How does a binder cover a patch of greasy side chains while also satisfying the polar groups scattered through it? This site on the response regulator receiver domain protein (CheY) from Burkholderiaceae mixes leucines, valines and a phenylalanine with charged residues and exposed backbone, and a 63-residue minibinder meets it with a sheet of strands. Every structure and binding effect described here is computed by a predictive model, not measured.

The target sequence is: MRETQQARHTVVYVDDEELARKYFARAAGSDFEVLLADGADEAMTILRREGPRVAILVTDFRMPGRHGGDLLRQVSQEYPHIVRILVTAYADKNALLEAVNSGEVFQILEKPLGVGRVREVLASAATAPVLRPK

The starting binder is: MRSVRAPIRFRGRFYRARVRYREAERVGGLYQTQARARIAGRPRWVQLFLDEDNNAVNAFVIQ

A model of the two together, with the target as the first chain:
């Protein structure tokens, strides 16, 4: 039985682009278990199964169908323990403000993310205080 | 050490808190950082978002 001190936190990465998903999984390396979703619906399917053990959700902002802001809002309500991170290629201030106000986003990141940056962000999120009230 | 006053809702109450932080990372037209503030008599961690003029545009307790 795996113990939490193994430092293998589970991360869900949500991005509609296959190359972005493959890149993120490779960049995160063996220190994290990465579950990949191609959109908000698949992400929620994964969370309904794995949610209690997921530590971090990282989602792209612009996706077909439900965008990352709506996903983050739902996750904050249903899985408040999950650290929520938004990744975006664009920095539209109004869109970013809407996202941060709707889902209590822990951190926003701009693409492109290098391997070092991915690992730095995940390590930071893994040590973040739990957002769920006791 | 820098500081800004920000309105923060915590446990159904509204506080105008002095939020303190060392550095903020730029993300597009915003800045973000994890900061400290005294809320309801206790020091707490706060996620802080600032605009380009260093005004707080959102802040909430994360611990």
């Amino acid at each position: 039985m795996r113990e939490t001190q193994q430092a293998r936190h589970t991360v869900v990465y949500v991005d509609d682009e296959e190359l972005a998903r493959k890149y993120f999984a490779r960049a995160a390396g063996s220190d994290f278990e990465v579950l990949l979703a191609d959109g908000a619906d698949e992400a929620m399917t994964i969370l309904r199964r794995e949610g209690p053990r997921v530590a971090i959700l990282v989602t792209d902002f612009r996706m077909p169908g439900r965008h990352g802001g709506d996903l983050l809002r739902q996750v904050s309500q249903e899985y408040p323990h999950i650290v929520r991170i938004l990744v975006t290629a664009y920095a539209d201030k109004n869109a970013l403000l809407e996202a941060v106000n709707s889902g209590e986003v822990f951190q926003i990141l701009e693409k492109p993310l290098g391997v070092g940056r991915v690992r730095e962000v995940l390590a930071s999120a893994a040590t973040a205080p739990v957002l769920r009230p006791k | 050490m820098r500081s800004v006053r920000a309105p923060i809702r915590f446990r159904g109450r509204f506080y105008r808190a002095r939020v303190r932080y060392r550095e903020a990372e730029r993300v597009g037209g915003l800045y973000q950082t994890q900061a400290r503030a005294r809320i309801a008599g206790r020091p707490r961690w706060v996620q802080l978002f600032l605009d380009e003029d260093n005004n707080a545009v959102n802040a909430f307790v994360i611990q």

What happens with Asn58Ser, in the binder's sixth strand? The variant is predicted to bind better and becomes the current lead. Asn58 rests against target Val100 and hydrogen bonds to its backbone, whereas serine bonds to target Asn101. The shorter side chain may suit this polar spot, even though binder Leu30 loses contact with target Leu97.

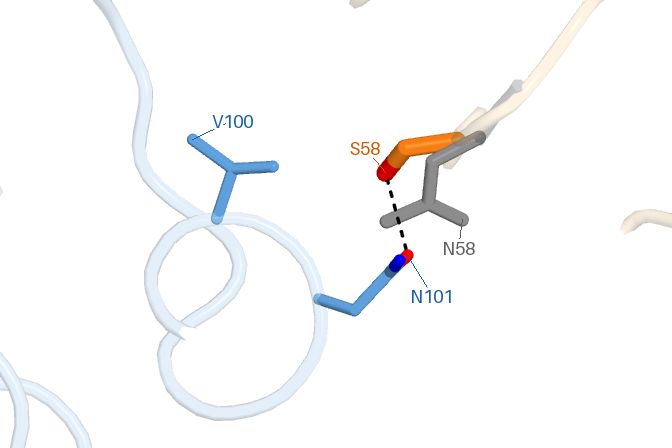
Asn58Ser is shown near target Val100 and Asn101, with the old side chain gray, the new one orange and target residues blue. The close-ups each come from a single predicted structure, whose polar contacts are dashed; the discussion ignores those that don't recur across predictions.

How does Gln47Leu fare in the fifth strand? It gives a far poorer predicted binder and is dropped. Glutamine lies against target Phe106 and hydrogen bonds to its backbone. A leucine side chain cannot make that bond, but the model cannot place this variant reliably, so the cause remains uncertain.

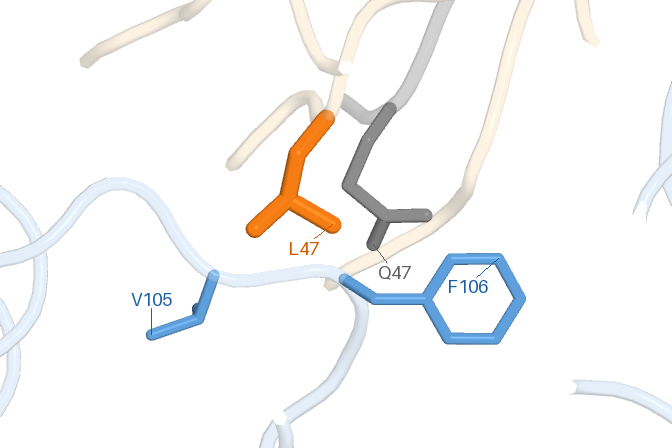
Gln47Leu is shown beside target Val105 and Phe106.

What about Gly28Leu in a loop, together with Phe49Tyr in the fifth strand? The pair is predicted to be beneficial, and both are kept. Leu28 trades glycine's backbone hydrogen bond to target Glu110 for packing against that residue and Leu96. Tyr49 retains the ring's contacts with target Val100 and Ile108 and adds a hydrogen bond to the backbone of Val105. Either the extra nonpolar surface or the new hydroxyl could be responsible.

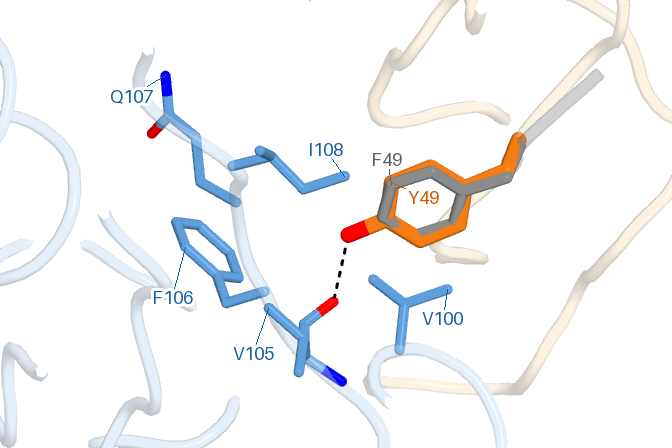
Phe49Tyr is shown among target Val100, Val105, Phe106, Gln107 and Ile108.

What follows from pairing Gln47His with Phe60Leu in the sixth strand? By the model, this variant is much less likely to bind, so the current lead stands. Histidine preserves glutamine's interactions with target Phe106 and also reaches Gln107. Leu60, however, only grazes target Glu104, where phenylalanine covers both Glu104 and Val105, and binder Trp45 parts from target Pro129. Losing the large ring is a plausible cause, though the two replacements cannot be separated.

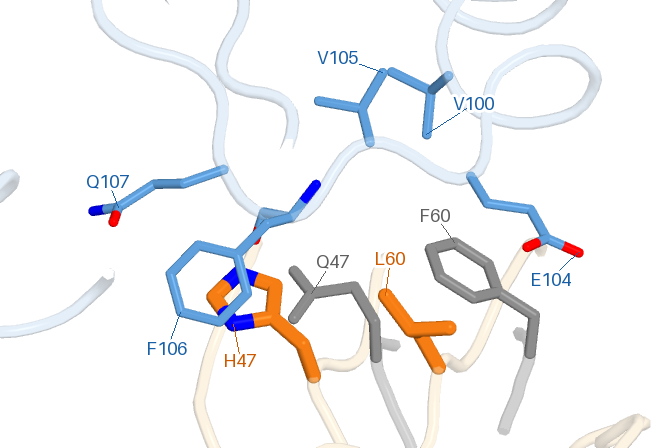
Gln47His and Phe60Leu are shown with target Val100 and Glu104 through Gln107.

And if the replacement is Gln47Val? This variant is expected to be a stronger binder and takes over as the current lead. Valine stays against target Phe106 without glutamine's hydrogen bond, so that bond appears dispensable here. Its compact, branched shape favors strands and may fit where leucine does not, although leucine was tried before Tyr49 was present.

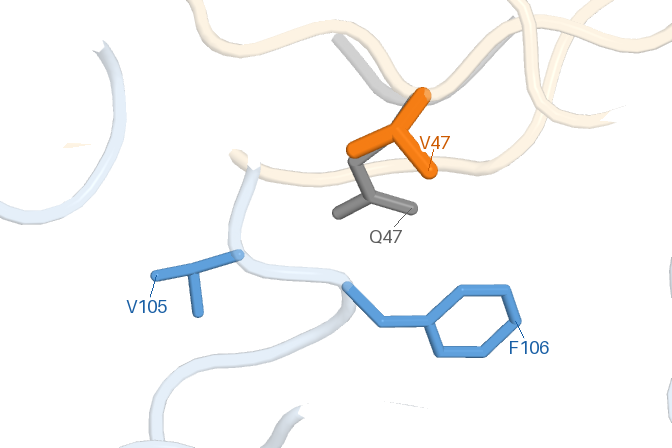
Gln47Val is shown next to target Val105 and Phe106.

What do Ile8Val and Phe14Arg do in the first and second strands? Together they make a better predicted binder, and both carry forward. Neither position touches the target consistently, before or after. Binder Arg9, though, gains a salt bridge to target Glu104 and a hydrogen bond to the backbone of Asn101, which suggests an indirect effect on how these strands sit.

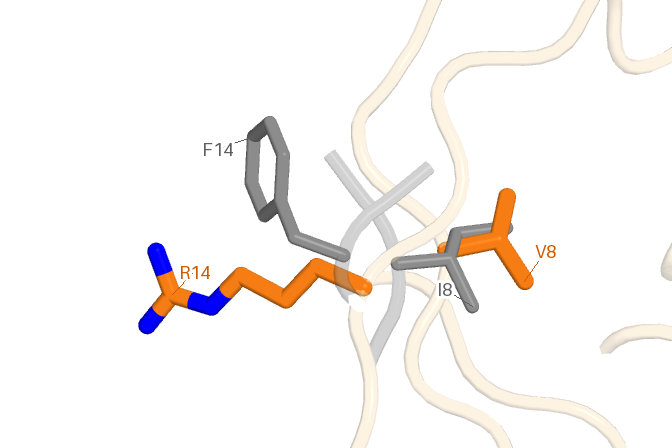
Ile8Val and Phe14Arg are shown, with no target residue near enough to draw.

Does Gln63Gly, at the binder's C terminus, make a difference? It is predicted to be roughly neutral, and the current lead keeps glutamine. Gln63 contacts target Pro129 and hydrogen bonds to the backbone of Val130, while glycine merely brushes Pro129. These interactions seem to contribute little, perhaps because chain ends tend to be mobile.

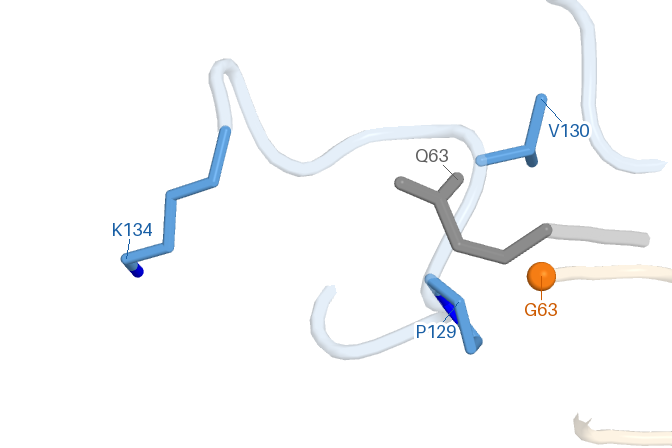
Gln63Gly is shown with target Pro129, Val130 and Lys134.

How do Val27Leu in the third strand and Val57Lys in the sixth perform? The variant is predicted to bind far worse and is set aside. Leu27 almost loses valine's contact with target Ile108. Lys57 still meets target Leu97, but its backbone no longer bonds to Asn101, and binder Leu30 leaves target Leu96. Longer side chains may disturb a close fit, though either replacement could be the cause.

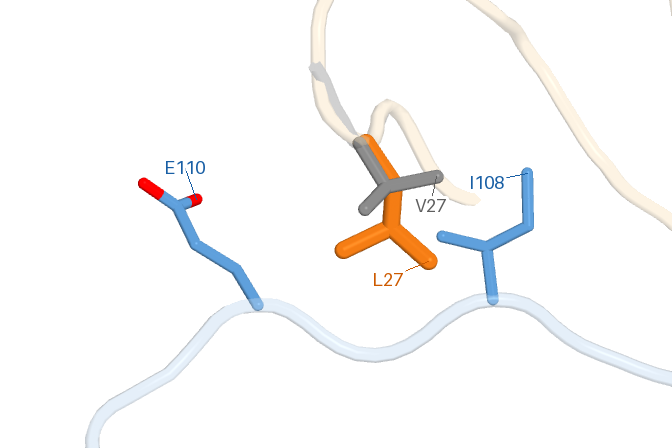
Val27Leu is shown near target Ile108 and Glu110.

What if Leu28Gly restores the original loop residue? The reversal is predicted to be deleterious, so leucine stays. Glycine recovers its backbone hydrogen bond to target Glu110 but gives up side-chain packing against Leu96 and Glu110, and new contacts from binder Val27 and Leu30 apparently do not compensate. This isolates one half of the earlier pair and supports a contribution from Leu28 itself.

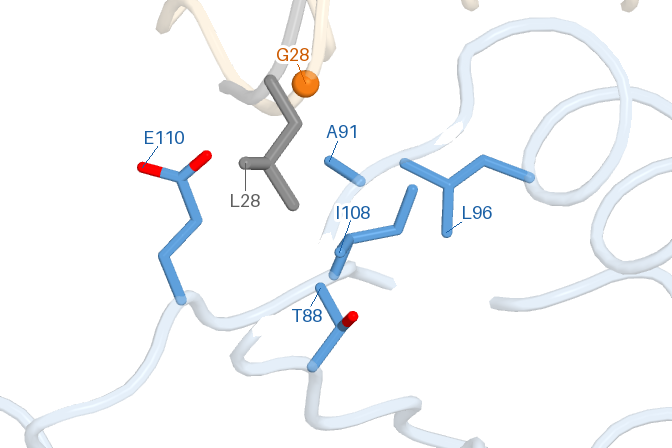
Leu28Gly is shown among target Thr88, Ala91, Leu96, Ile108 and Glu110.

What comes of Phe60Arg with Ile62Gln, both in the sixth strand? A much weaker binder is expected, and neither is adopted. In the current lead, Phe60 lies over target Glu104 and Val105, and Ile62 against Phe106 and Pro129. The variant has no dependable modelled placement, so it is only an inference that polar side chains serve this largely nonpolar stretch poorly.

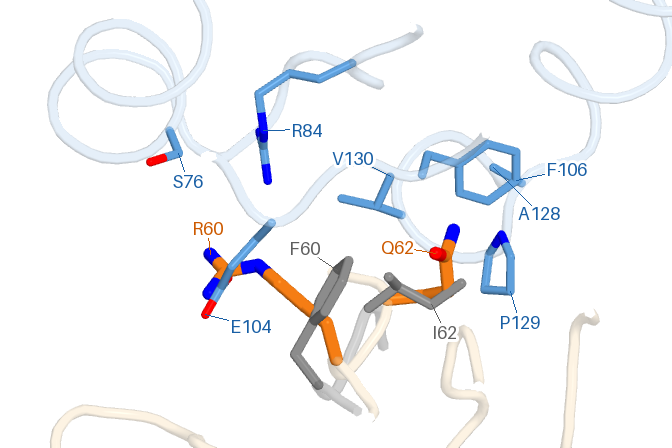
Phe60Arg and Ile62Gln are overlaid on the earlier design's pose, near target residues including Glu104, Phe106 and Pro129.

Where does Leu30Met, in the fourth strand, leave the design? It is predicted to bind about as well as the current lead, which retains leucine. Both side chains touch target Leu96, so this position seems to accept either of two similarly sized nonpolar residues.

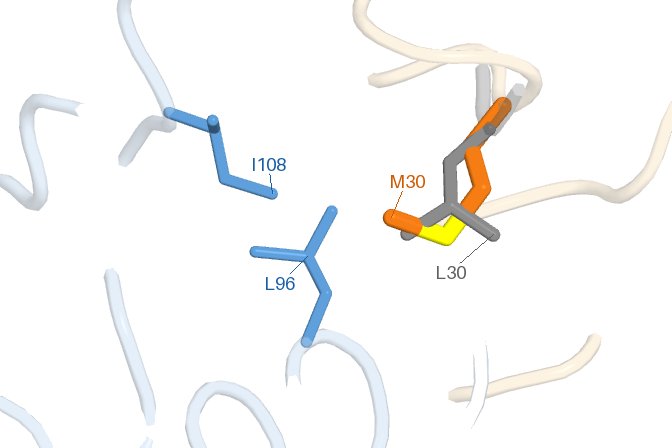
Leu30Met is shown beside target Leu96 and Ile108.

How about Val27Trp combined with Leu28His? The model makes this variant far less likely to bind, and it is discarded. Val27 ordinarily meets target Ile108, while Leu28 meets Leu96 and Glu110. Two aromatic rings might crowd this corner, but without a trustworthy pose there are no new contacts to confirm it.

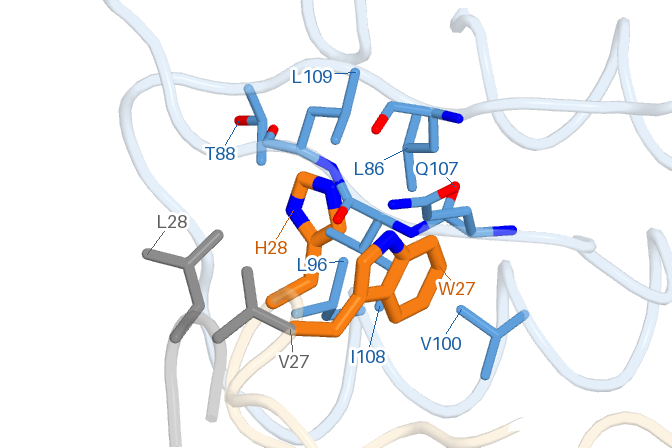
Val27Trp and Leu28His are overlaid on the earlier design's pose, near target residues including Leu96, Val100 and Ile108.

What results when Pro43Leu, in the fifth strand, accompanies Ser58Asn? The combination is predicted to be strongly deleterious, leaving the current lead unchanged. Position 43 has no lasting target contact in either form. Asn58 keeps serine's hydrogen bond to target Asn101, packs against that residue and bonds to the backbone of Val100, so the contacts do not explain the decline. The earlier comparison favors serine, but removing proline may also alter the binder's shape.

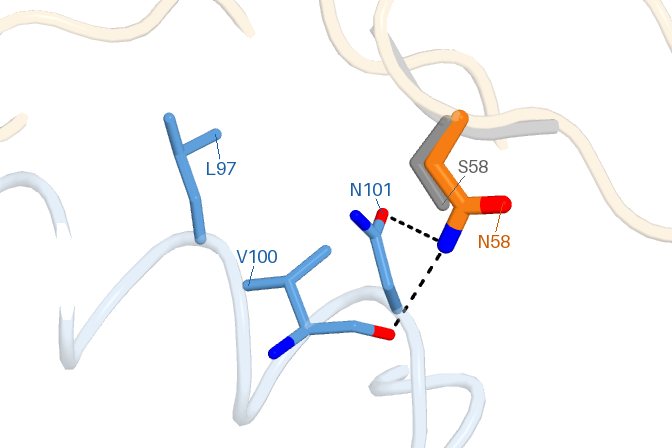
Ser58Asn is shown with target Leu97, Val100 and Asn101.

What does the loop replacement Gly29Glu bring? It yields a much poorer predicted binder, so glycine remains. Gly29 only skims target Lys93, and although glutamate could in principle pair with that lysine, the model finds no convincing arrangement for the complex. The loop may need glycine's small size or backbone freedom.

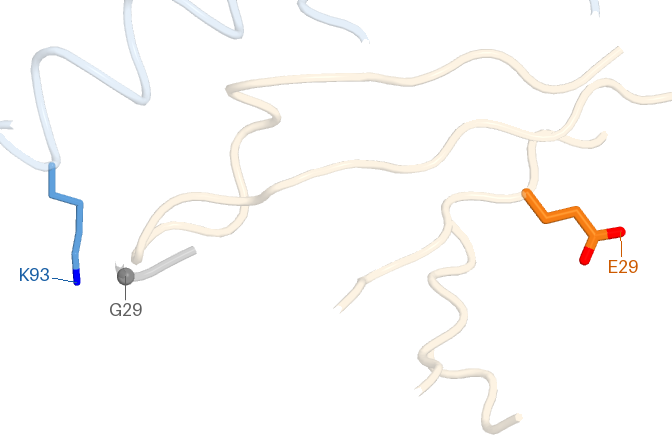
Gly29Glu is overlaid on the earlier design's pose beside target Lys93.

How does the design respond to Leu28Ala with Tyr49Phe? It is predicted to bind worse, and both replacements are rejected. Ala28 touches target Glu110 and bonds to it through the binder backbone, but no longer reaches Leu96. Phe49 still sits against target Val100 and Ile108 but lacks tyrosine's bonds to the backbone of Val105 and Gln107. Binder Ser58 also loses its bond to target Asn101. Any of these losses may matter, and the hydroxyl's own share remains unknown.

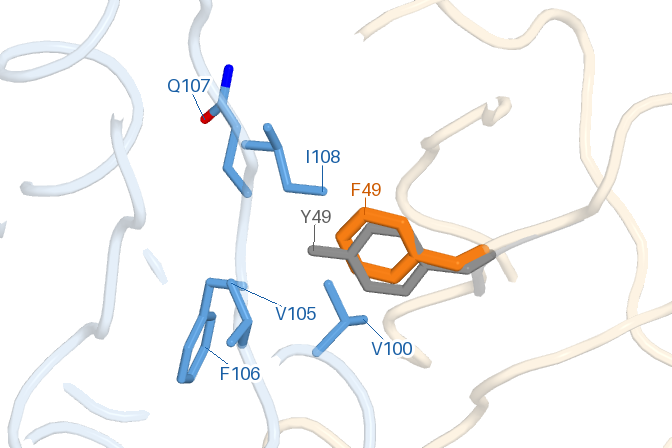
Tyr49Phe is shown among target Val100, Val105, Phe106, Gln107 and Ile108.

What is the effect of Phe60Ile alone? The variant is expected to be a far weaker binder, and phenylalanine is retained. Isoleucine touches target Glu104 but misses Val105. Binder Arg9 also loses its salt bridge to target Glu104 and its bond to the Asn101 backbone, while binder Gln34 leaves target Phe106. Nonpolar character alone seems insufficient, and the broad ring may support neighboring contacts, a reading consistent with the leucine and arginine variants.

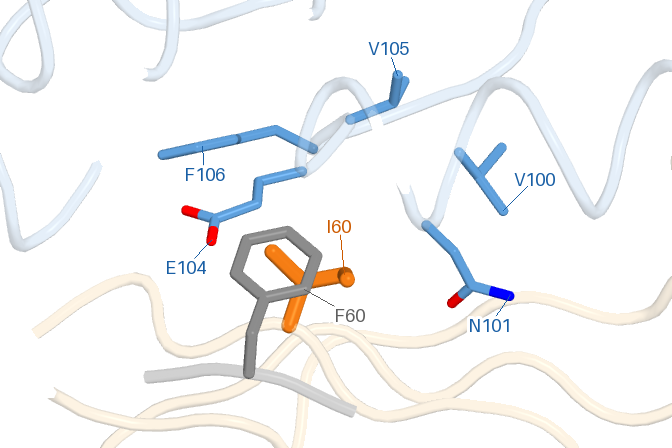
Phe60Ile is shown with target Val100, Asn101, Glu104, Val105 and Phe106.

The best design overall carries Ile8Val, Phe14Arg, Gly28Leu, Gln47Val, Phe49Tyr and Asn58Ser. It is predicted to bind far better than the start, with a confidently modelled interface.

Its sequence is: MRSVRAPVRFRGRRYRARVRYREAERVLGLYQTQARARIAGRPRWVVLYLDEDNNAVSAFVIQ

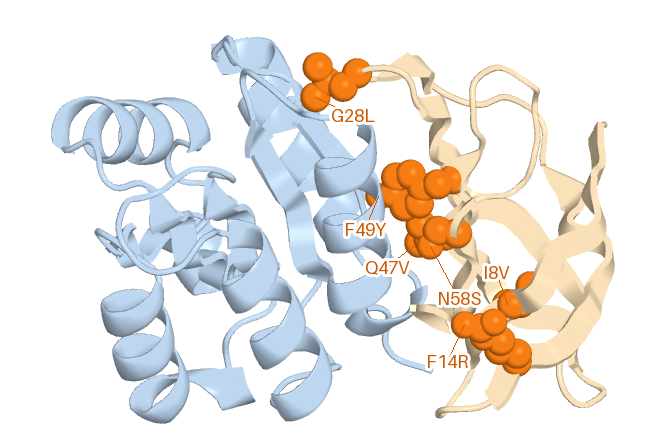
The final complex is shown with the target pale blue, the binder pale orange and side chains that differ from the start as orange spheres.

For this target, the predictions favor closely fitted nonpolar side chains: binder Val27 against target Ile108, Leu28 and either leucine or methionine at 30 against target Leu96, Val57 against target Leu97, and Val47 and Ile62 against target Phe106. They favor aromatic rings at binder positions 49 and 60, with Phe60 covering target Glu104 and Val105, and Tyr49 combining packing with bonds to the target backbone. Around these, the preferred design has binder Ser58 bonding to target Asn101, Gln32 bonding to the backbone of target Ile108, and Arg9 and Glu25 pairing with target Glu104 and Arg117, respectively.

On the binder, the predictions argue against giving up the ring at 60, trimming Leu28 to glycine, or placing leucine at 47 or glutamate at 29. Larger residues at 27, lysine at 57 and glutamine at 62 also look unfavorable, though each appears only alongside another replacement.